Side-chain edits in a minibinder against the trigger factor FKBP-type domain

The site on the FKBP-type PPIase domain of trigger factor from Leifsonia xyli subsp. xyli posed a mixed chemical problem. Its strands and loops presented hydrophobic side chains among acidic ones and exposed backbone groups, so a binder had to cover nonpolar surface without leaving polar atoms unpaired.

Target sequence: GDFAQIDLVAEIGGEEVDTAANISYEIGSGELIEGIDEALDTLTAGETTTFEAPLMGGDHEGENAQITVTLNAVKERELP

Starting sequence of the 65-residue helical minibinder: MSREERMRRRLRRAVREVVREEGASREEERWLFNNFLQMSKFMKAASFRELKERIRRKLRKLRAA

The predicted pose of the binder on its target:
């Protein structure tokens, strides 16, 4: 599948608890948190959406968070 | 040692093993490490073996032009 360059922000109770900037994720791979593929399906480059998912690690593992994903670019192969 | 430091060390080890096994460049190693370090905050839980497989798969996709 295609690769998405994305930003992620996790918020709990409106407070930012984790972020990732411009990471490369293979769409449909199942490697990231639940709901990410469905969220990305709704976006074109430059758009942002929010979904809820339980965090899989960090200090808030197991807590349900609001995840904001921004699709920066879609590529058929990895960068560079 | 903090949880973050343990994950960072675990990830460094996994990337280094894959780089050795696949003969990857230093640039590829640096990219893989940085990408997976950020992803780790949002990744599903994985065994060390699974982590290596994900890294190896990503490396091979980088090379399939």
């Amino acid at each position: 599948g295609d690769f998405a360059q994305i930003d992620l922000v996790a918020e709990i109770g409106g407070e930012e608890v984790d972020t990732a900037a411009n990471i490369s994720y293979e769409i449909g791979s199942g490697e990231l948190i639940e709901g990410i593929d469905e969220a990305l399906d709704t976006l074109t480059a430059g758009e942002t959406t929010t979904f809820e998912a339980p965090l899989m690690g960090g200090d808030h593992e197991g807590e349900n968070a609001q995840i904001t994903v921004t699709l920066n670019a879609v590529k058929e192969r990895e960068l560079p | 040692m903090s949880r973050e430091e343990r994950m960072r060390r675990r990830l460094r080890r996994a990337v280094r093993e894959v780089v050795r096994e696949e003969g990857a460049s230093r640039e590829e190693e640096r990219w893989l490490f940085n990408n997976f370090l950020q992803m780790s905050k949002f990744m599903k839980a994985a065994s060390f073996r699974e982590l290596k497989e994900r890294i190896r798969r990503k490396l091979r996709k980088l090379r399939a032009a």

All structures and binding outcomes were computed, and none was measured. Each trial was built on and compared with the parent sequence, meaning the best design up to that point. Residues belong to the binder unless marked as the target's.

Trial 1. The predicted effect of N35S/K58N on binding, judged against the parent sequence, was neutral. In helix 2, S35 lost the hydrogen bond from N35 to the backbone of target S24. In helix 3, N58 kept the lysine's bond to that backbone and added one to the serine side chain, but gave up packing on target F3 and a salt bridge to target E78. Gains and losses may have cancelled, and neither edit was kept.

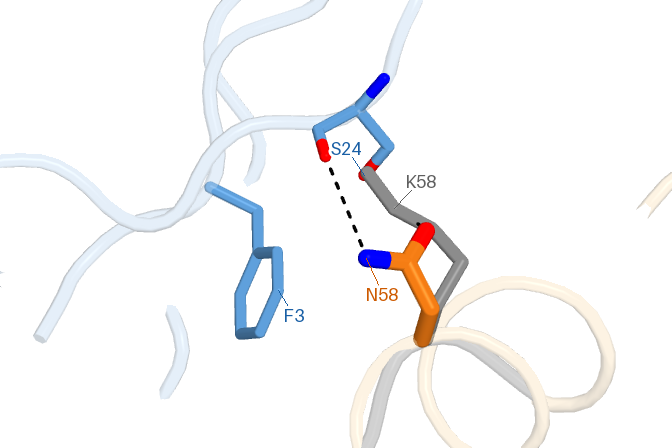
K58N near target F3 and S24, with the old binder laid onto the new pose, the old side chain gray, the new one orange and target residues blue. Each close-up shows one of several predicted models, with close polar atoms joined by dashes; the description keeps to bonds found in a majority of the models.

Trial 2. With A65Q installed, the design was predicted to be an equivalent binder. The C-terminal alanine had only grazed target R77, and the glutamine only grazed target E78. The longer polar side chain found no firm partner, and the parent sequence stood.

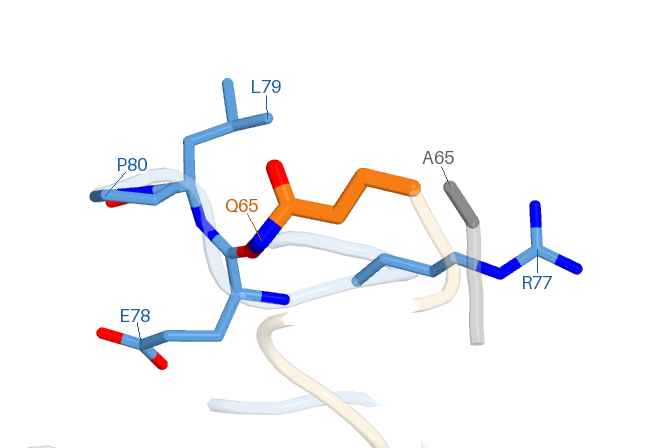
A65Q beside target R77, E78, L79 and P80.

Trial 3. Modelling L62M/A65E suggested unchanged binding to the target. L62 had rested against target E78, whereas M62 held no lasting contact. E65 settled against target R77, and K58 lost its bond to the backbone of target S24. The pair was not carried forward.

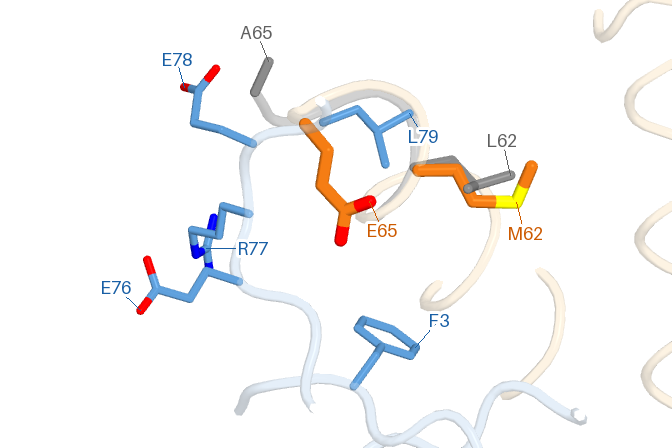
L62M/A65E with target F3 and E76 through L79.

Trial 4. The computed effect of Q38R/K44F on binding was a reduction. Q38 had lain against target A20, A21 and I23 and hydrogen-bonded to the backbone of target A21. Loop residue K44 had contacted target G30, L32 and M56, pairing its backbone with that of target E31. The rejected variant could not be placed reliably, so its contacts were unknown and neither bulky replacement could be singled out.

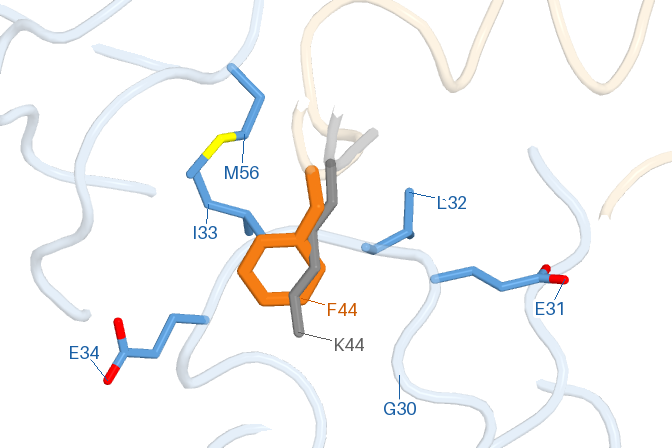
K44F beside target G30 through E34 and M56.

Trial 5. With F42V/R57T installed, the design was expected to be an inferior binder. F42 had packed against target L8, A10, D18, T19, A20 and I33, while R57 had formed a salt bridge with target E26. No dependable pose emerged. Loss of the ring, the charge or both may have been responsible, and the edits were dropped.

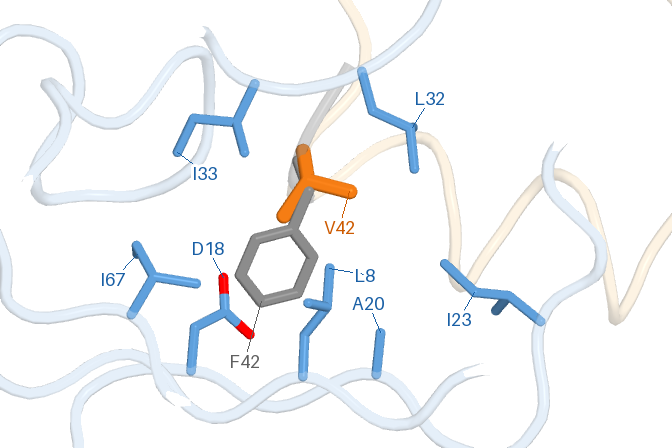
F42V among target L8, D18, A20, I23, L32 and I33.

Trial 6. Evaluation of W31L/N35D predicted unchanged binding. L31 lost the tryptophan's packing on target S24, and D35 lost the asparagine's backbone bond there, as expected of a carboxylate that cannot donate hydrogen bonds. Elsewhere, L62 left target E78, while K44 gained a salt bridge to target E34 that may have compensated. The parent sequence was retained.

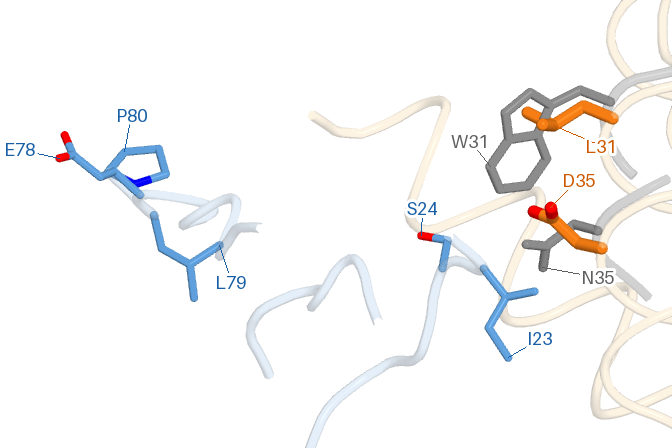
W31L/N35D with target I23, S24 and E78 through P80.

Trial 7. The modelled effect of R57H/K61R on binding was neutral. H57 replaced the salt bridge to target E26 with a hydrogen bond. R61 preserved the lysine's contacts with target F3 and E26 and bonded to the backbone of target G1, but it also approached the like charge of target R77. Neither edit was adopted.

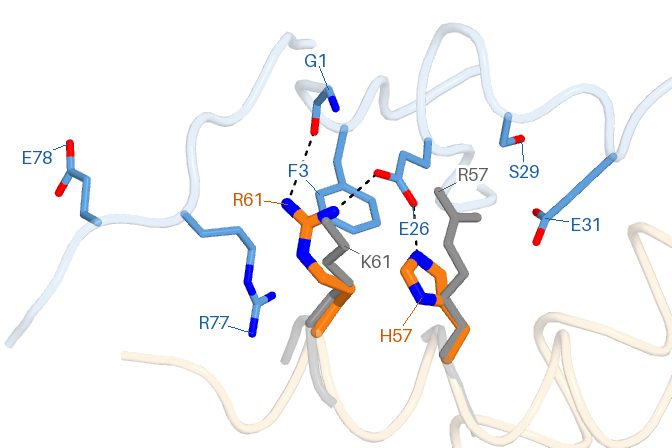
R57H/K61R near target G1, F3, E26 and R77.

Trial 8. Carrying R3K/K61R, the design was predicted to be an equivalent binder. Residue 3, in helix 1, only brushed target G58, D59 and E61 as either arginine or lysine. R61 reproduced the packing on target F3 and the salt bridge to target E26. Both swaps conserved charge and contacts, and the parent sequence remained in place.

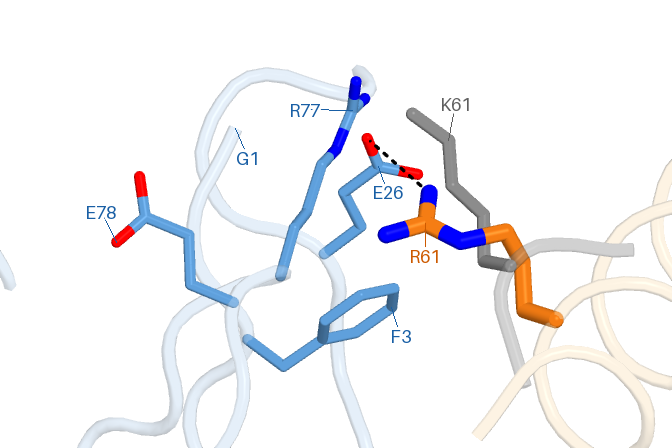
K61R with target G1, F3, E26, R77 and E78.

Trial 9. Modelling F42V alone suggested poorer binding to the target. As in trial 5, the complex had no trustworthy pose, but here the valine was sufficient to cause the decline. A short, branched side chain probably could not fill the largely nonpolar patch around target L8, A10 and A20 that the phenyl ring had covered. F42 stayed.

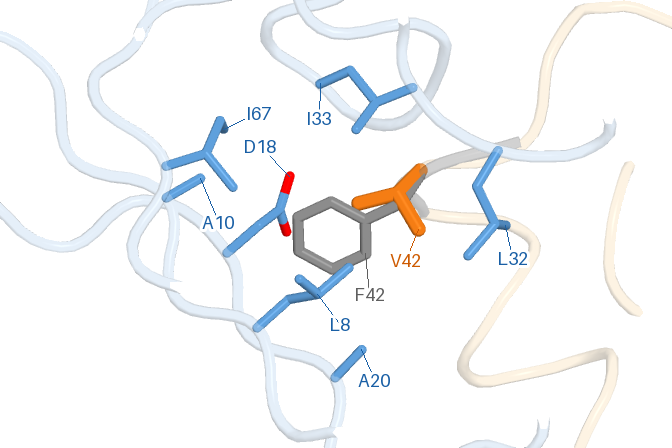
F42V among target L8, A10, D18, A20, L32 and I33.

Trial 10. The predicted effect of K58N alone, judged against the parent sequence, was an improvement. N58 surrendered the salt bridge to target E78 but stayed against target F3 and hydrogen-bonded to both the backbone and side chain of target S24. New packing joined N35 to target I23, M43 to target L32 and K61 to target K75, although K61 lost its bridge to target E26 and L62 left target E78. The compact amide apparently suited this strand better than lysine, a benefit that N35S had probably masked in trial 1. K58N entered the parent sequence.

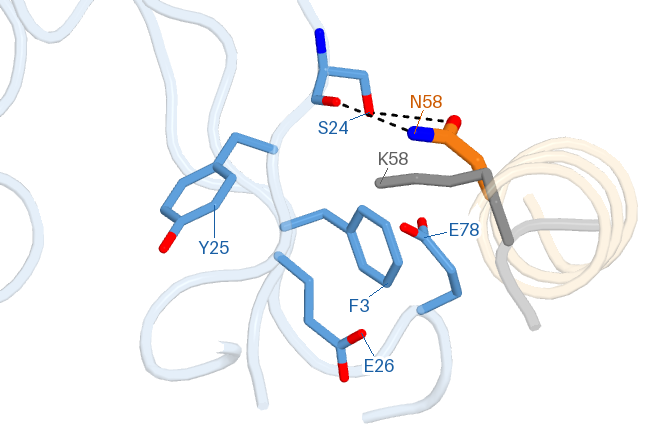
K58N beside target F3, S24, Y25, E26 and E78.

Trial 11. With Q38G/R57Y installed, the design was computed to be a far inferior binder. Glycine lost the backbone bond to target A21 and nearly all contact with target A20 and I23, and it may also have loosened helix 2. Y57 traded salt bridges to target E26 and E31 for packing on target F3 and E26 and a hydrogen bond to the latter. N58 also lost its bond to the backbone of target S24. Each edit's share was unresolved, and both were discarded.

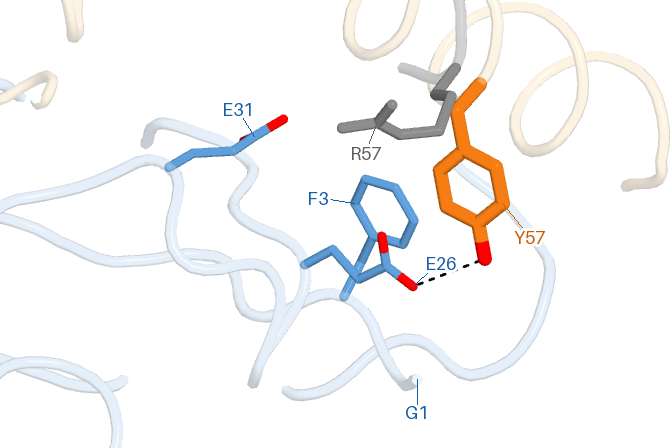
R57Y with target G1, F3, E26 and E31.

Trial 12. Modelling K61M/A65Y pointed to unchanged binding. M61 remained on target F3 but lost the lysine's packing on target K75 and its bond to the backbone of target E76. Y65 took up both interactions, which the alanine had lacked, so one edit may have offset the other. Neither was kept.

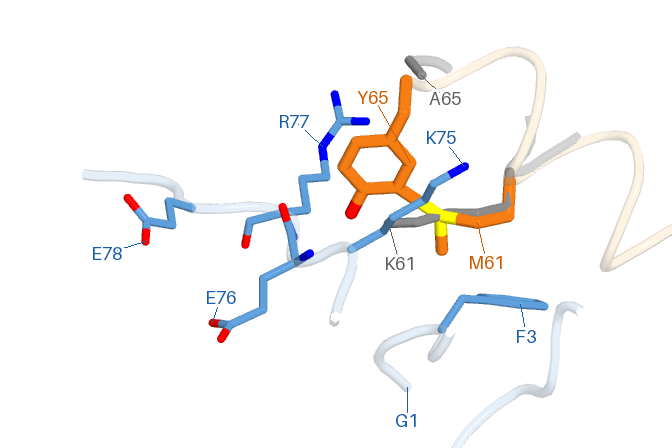
K61M/A65Y near target F3 and K75 through E78.

Trial 13. The expected effect of K61L on binding was a reduction. Leucine, like methionine, contacted target F3 without engaging target K75 or E76, and this time no tyrosine at position 65 replaced those interactions. K41 also lost its hydrogen bond to the backbone of target T19. Either loss could have contributed, and the edit was rejected.

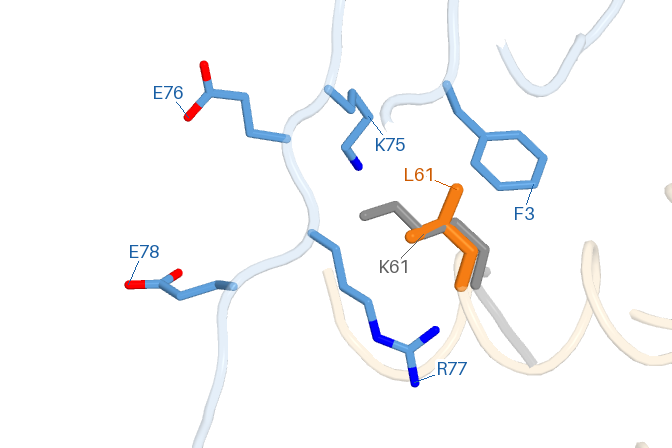
K61L beside target F3 and K75 through E78.

Trial 14. With M43F/R57V in place, the design was predicted to be a much poorer binder. M43 had leaned on target L32, and R57 had paired with target E26 and E31. The variant's placement was too uncertain to assign contacts. A rigid ring may have crowded the loop, or valine may have left the acidic residues unpaired, and the parent sequence was unchanged.

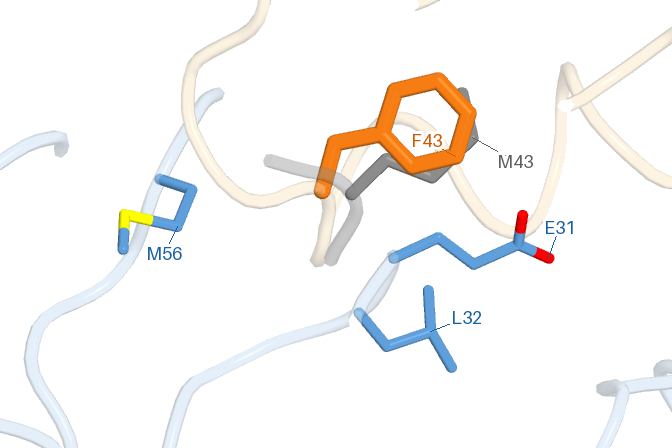
M43F near target E31, L32 and M56.

Trial 15. Modelling L62R/A65Q suggested better binding to the target. Neither leucine nor arginine at position 62 made a persistent contact, while Q65 packed on target K75, where the alanine had merely skimmed target E78. Because A65Q alone had been neutral in the starting design, the contacts did not fully explain the gain. Both edits joined the parent sequence.

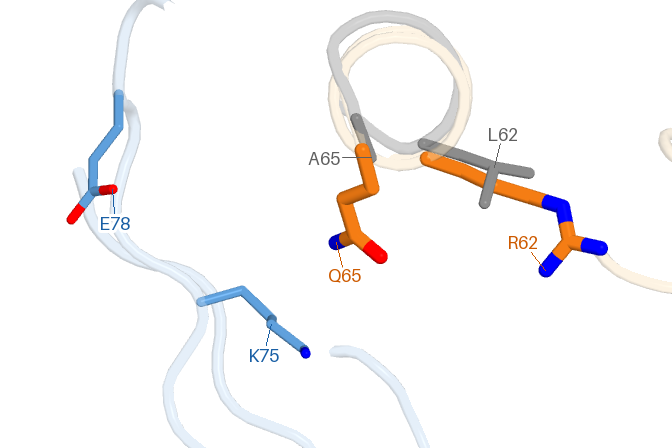
L62R/A65Q with target K75 and E78.

Trial 16. The computed effect of K44A on binding was a reduction. Alanine preserved the main-chain hydrogen bond with target E31 but lost the lysine's packing against target E31, L32 and E34. Renewed contact between F42 and target I33 did not make up the difference. A long, positively charged side chain probably suited this loop, where a leucine lay between glutamates, and K44 was retained.

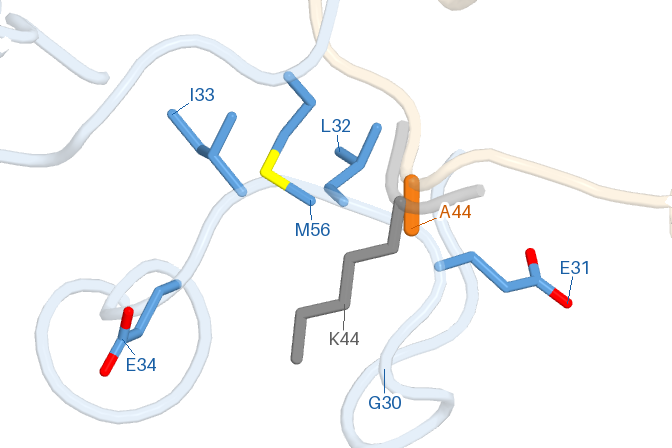
K44A beside target G30 through E34 and M56.

Trial 17. With R3K/K61A installed, the design was predicted to be a superior binder. K3 maintained the arginine's salt bridge to target E61. A61 still touched target F3 but gave up the lysine's interactions with target K75 and E76. The contacts did not explain the gain, since leucine had lost similar interactions and fared worse. Alanine's small size or helix preference may have helped, but neither edit was tested alone. Both were carried forward.

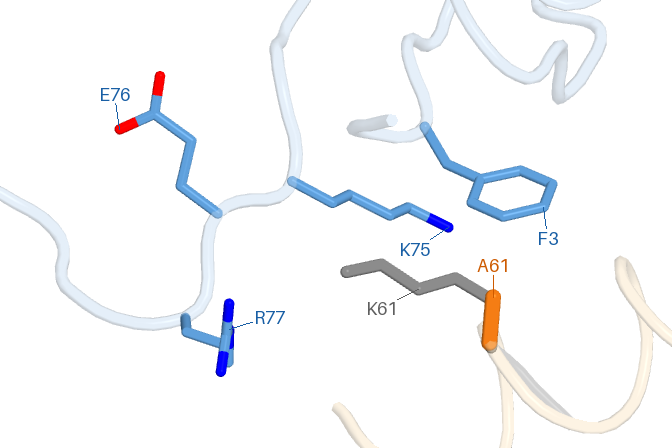
K61A near target F3, K75, E76 and R77.

Trial 18. Modelling Q38A/K44T suggested far poorer binding to the target. A38 scarcely reached target A20 and I23 and lost the bond to the backbone of target A21. T44 kept the main-chain pairing with target E31 but lost packing on target L32 and a bond to the backbone of target G30. New contacts from F42 to target I33 and from S47 to target E31 did not compensate. Both shortened side chains plausibly contributed, and neither was kept.

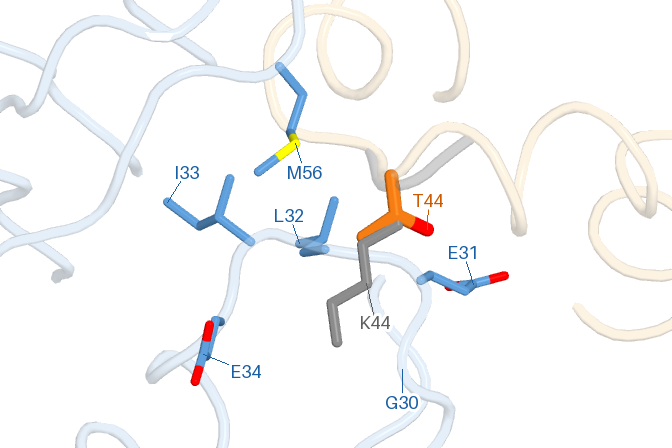
K44T beside target G30 through E34 and M56.

The best design overall was that of trial 17. It carried R3K/K58N/K61A/L62R/A65Q, had a confidently modelled interface and was predicted to bind far better than the starting design.

Final sequence: MSKEERMRRRLRRAVREVVREEGASREEERWLFNNFLQMSKFMKAASFRELKERIRRNLRARRAQ

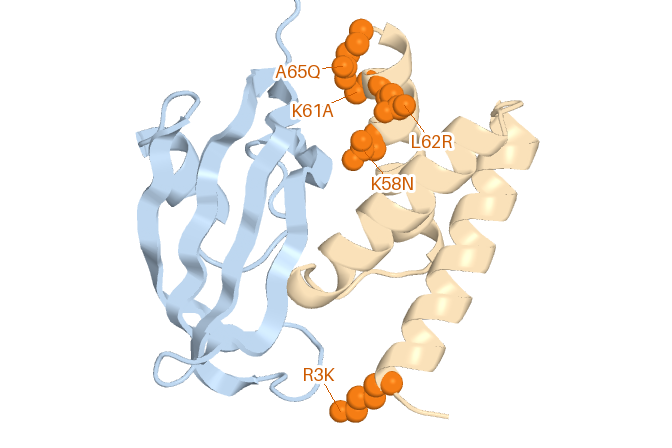
The whole final complex, with the target pale blue, the binder pale orange and side chains that differ from the start as orange spheres.

For this target, the predictions favored an interface carried by helix 2 and the following loop. It called for an aromatic F42 over target L8, A10 and A20, and a long, basic K44 against the acidic loop around target L32. Q38, whose amide reached the backbone of target A21, and the flexible M43 also appeared to be favored, although both were changed only in paired edits. On helix 3, the preferred residue at position 58 was an asparagine bonded to target S24, probably supported by N35. Position 61 did best as alanine, together with K3, and R62 and Q65 were favored as a pair. R57 supplied a salt bridge to target E26, though histidine was tolerated alongside R61.

The predictions argued against valine at position 42, alanine at 44 and leucine at 61, each on its own evidence. They also disfavored every combination that replaced Q38 or put threonine, tyrosine or valine in place of R57.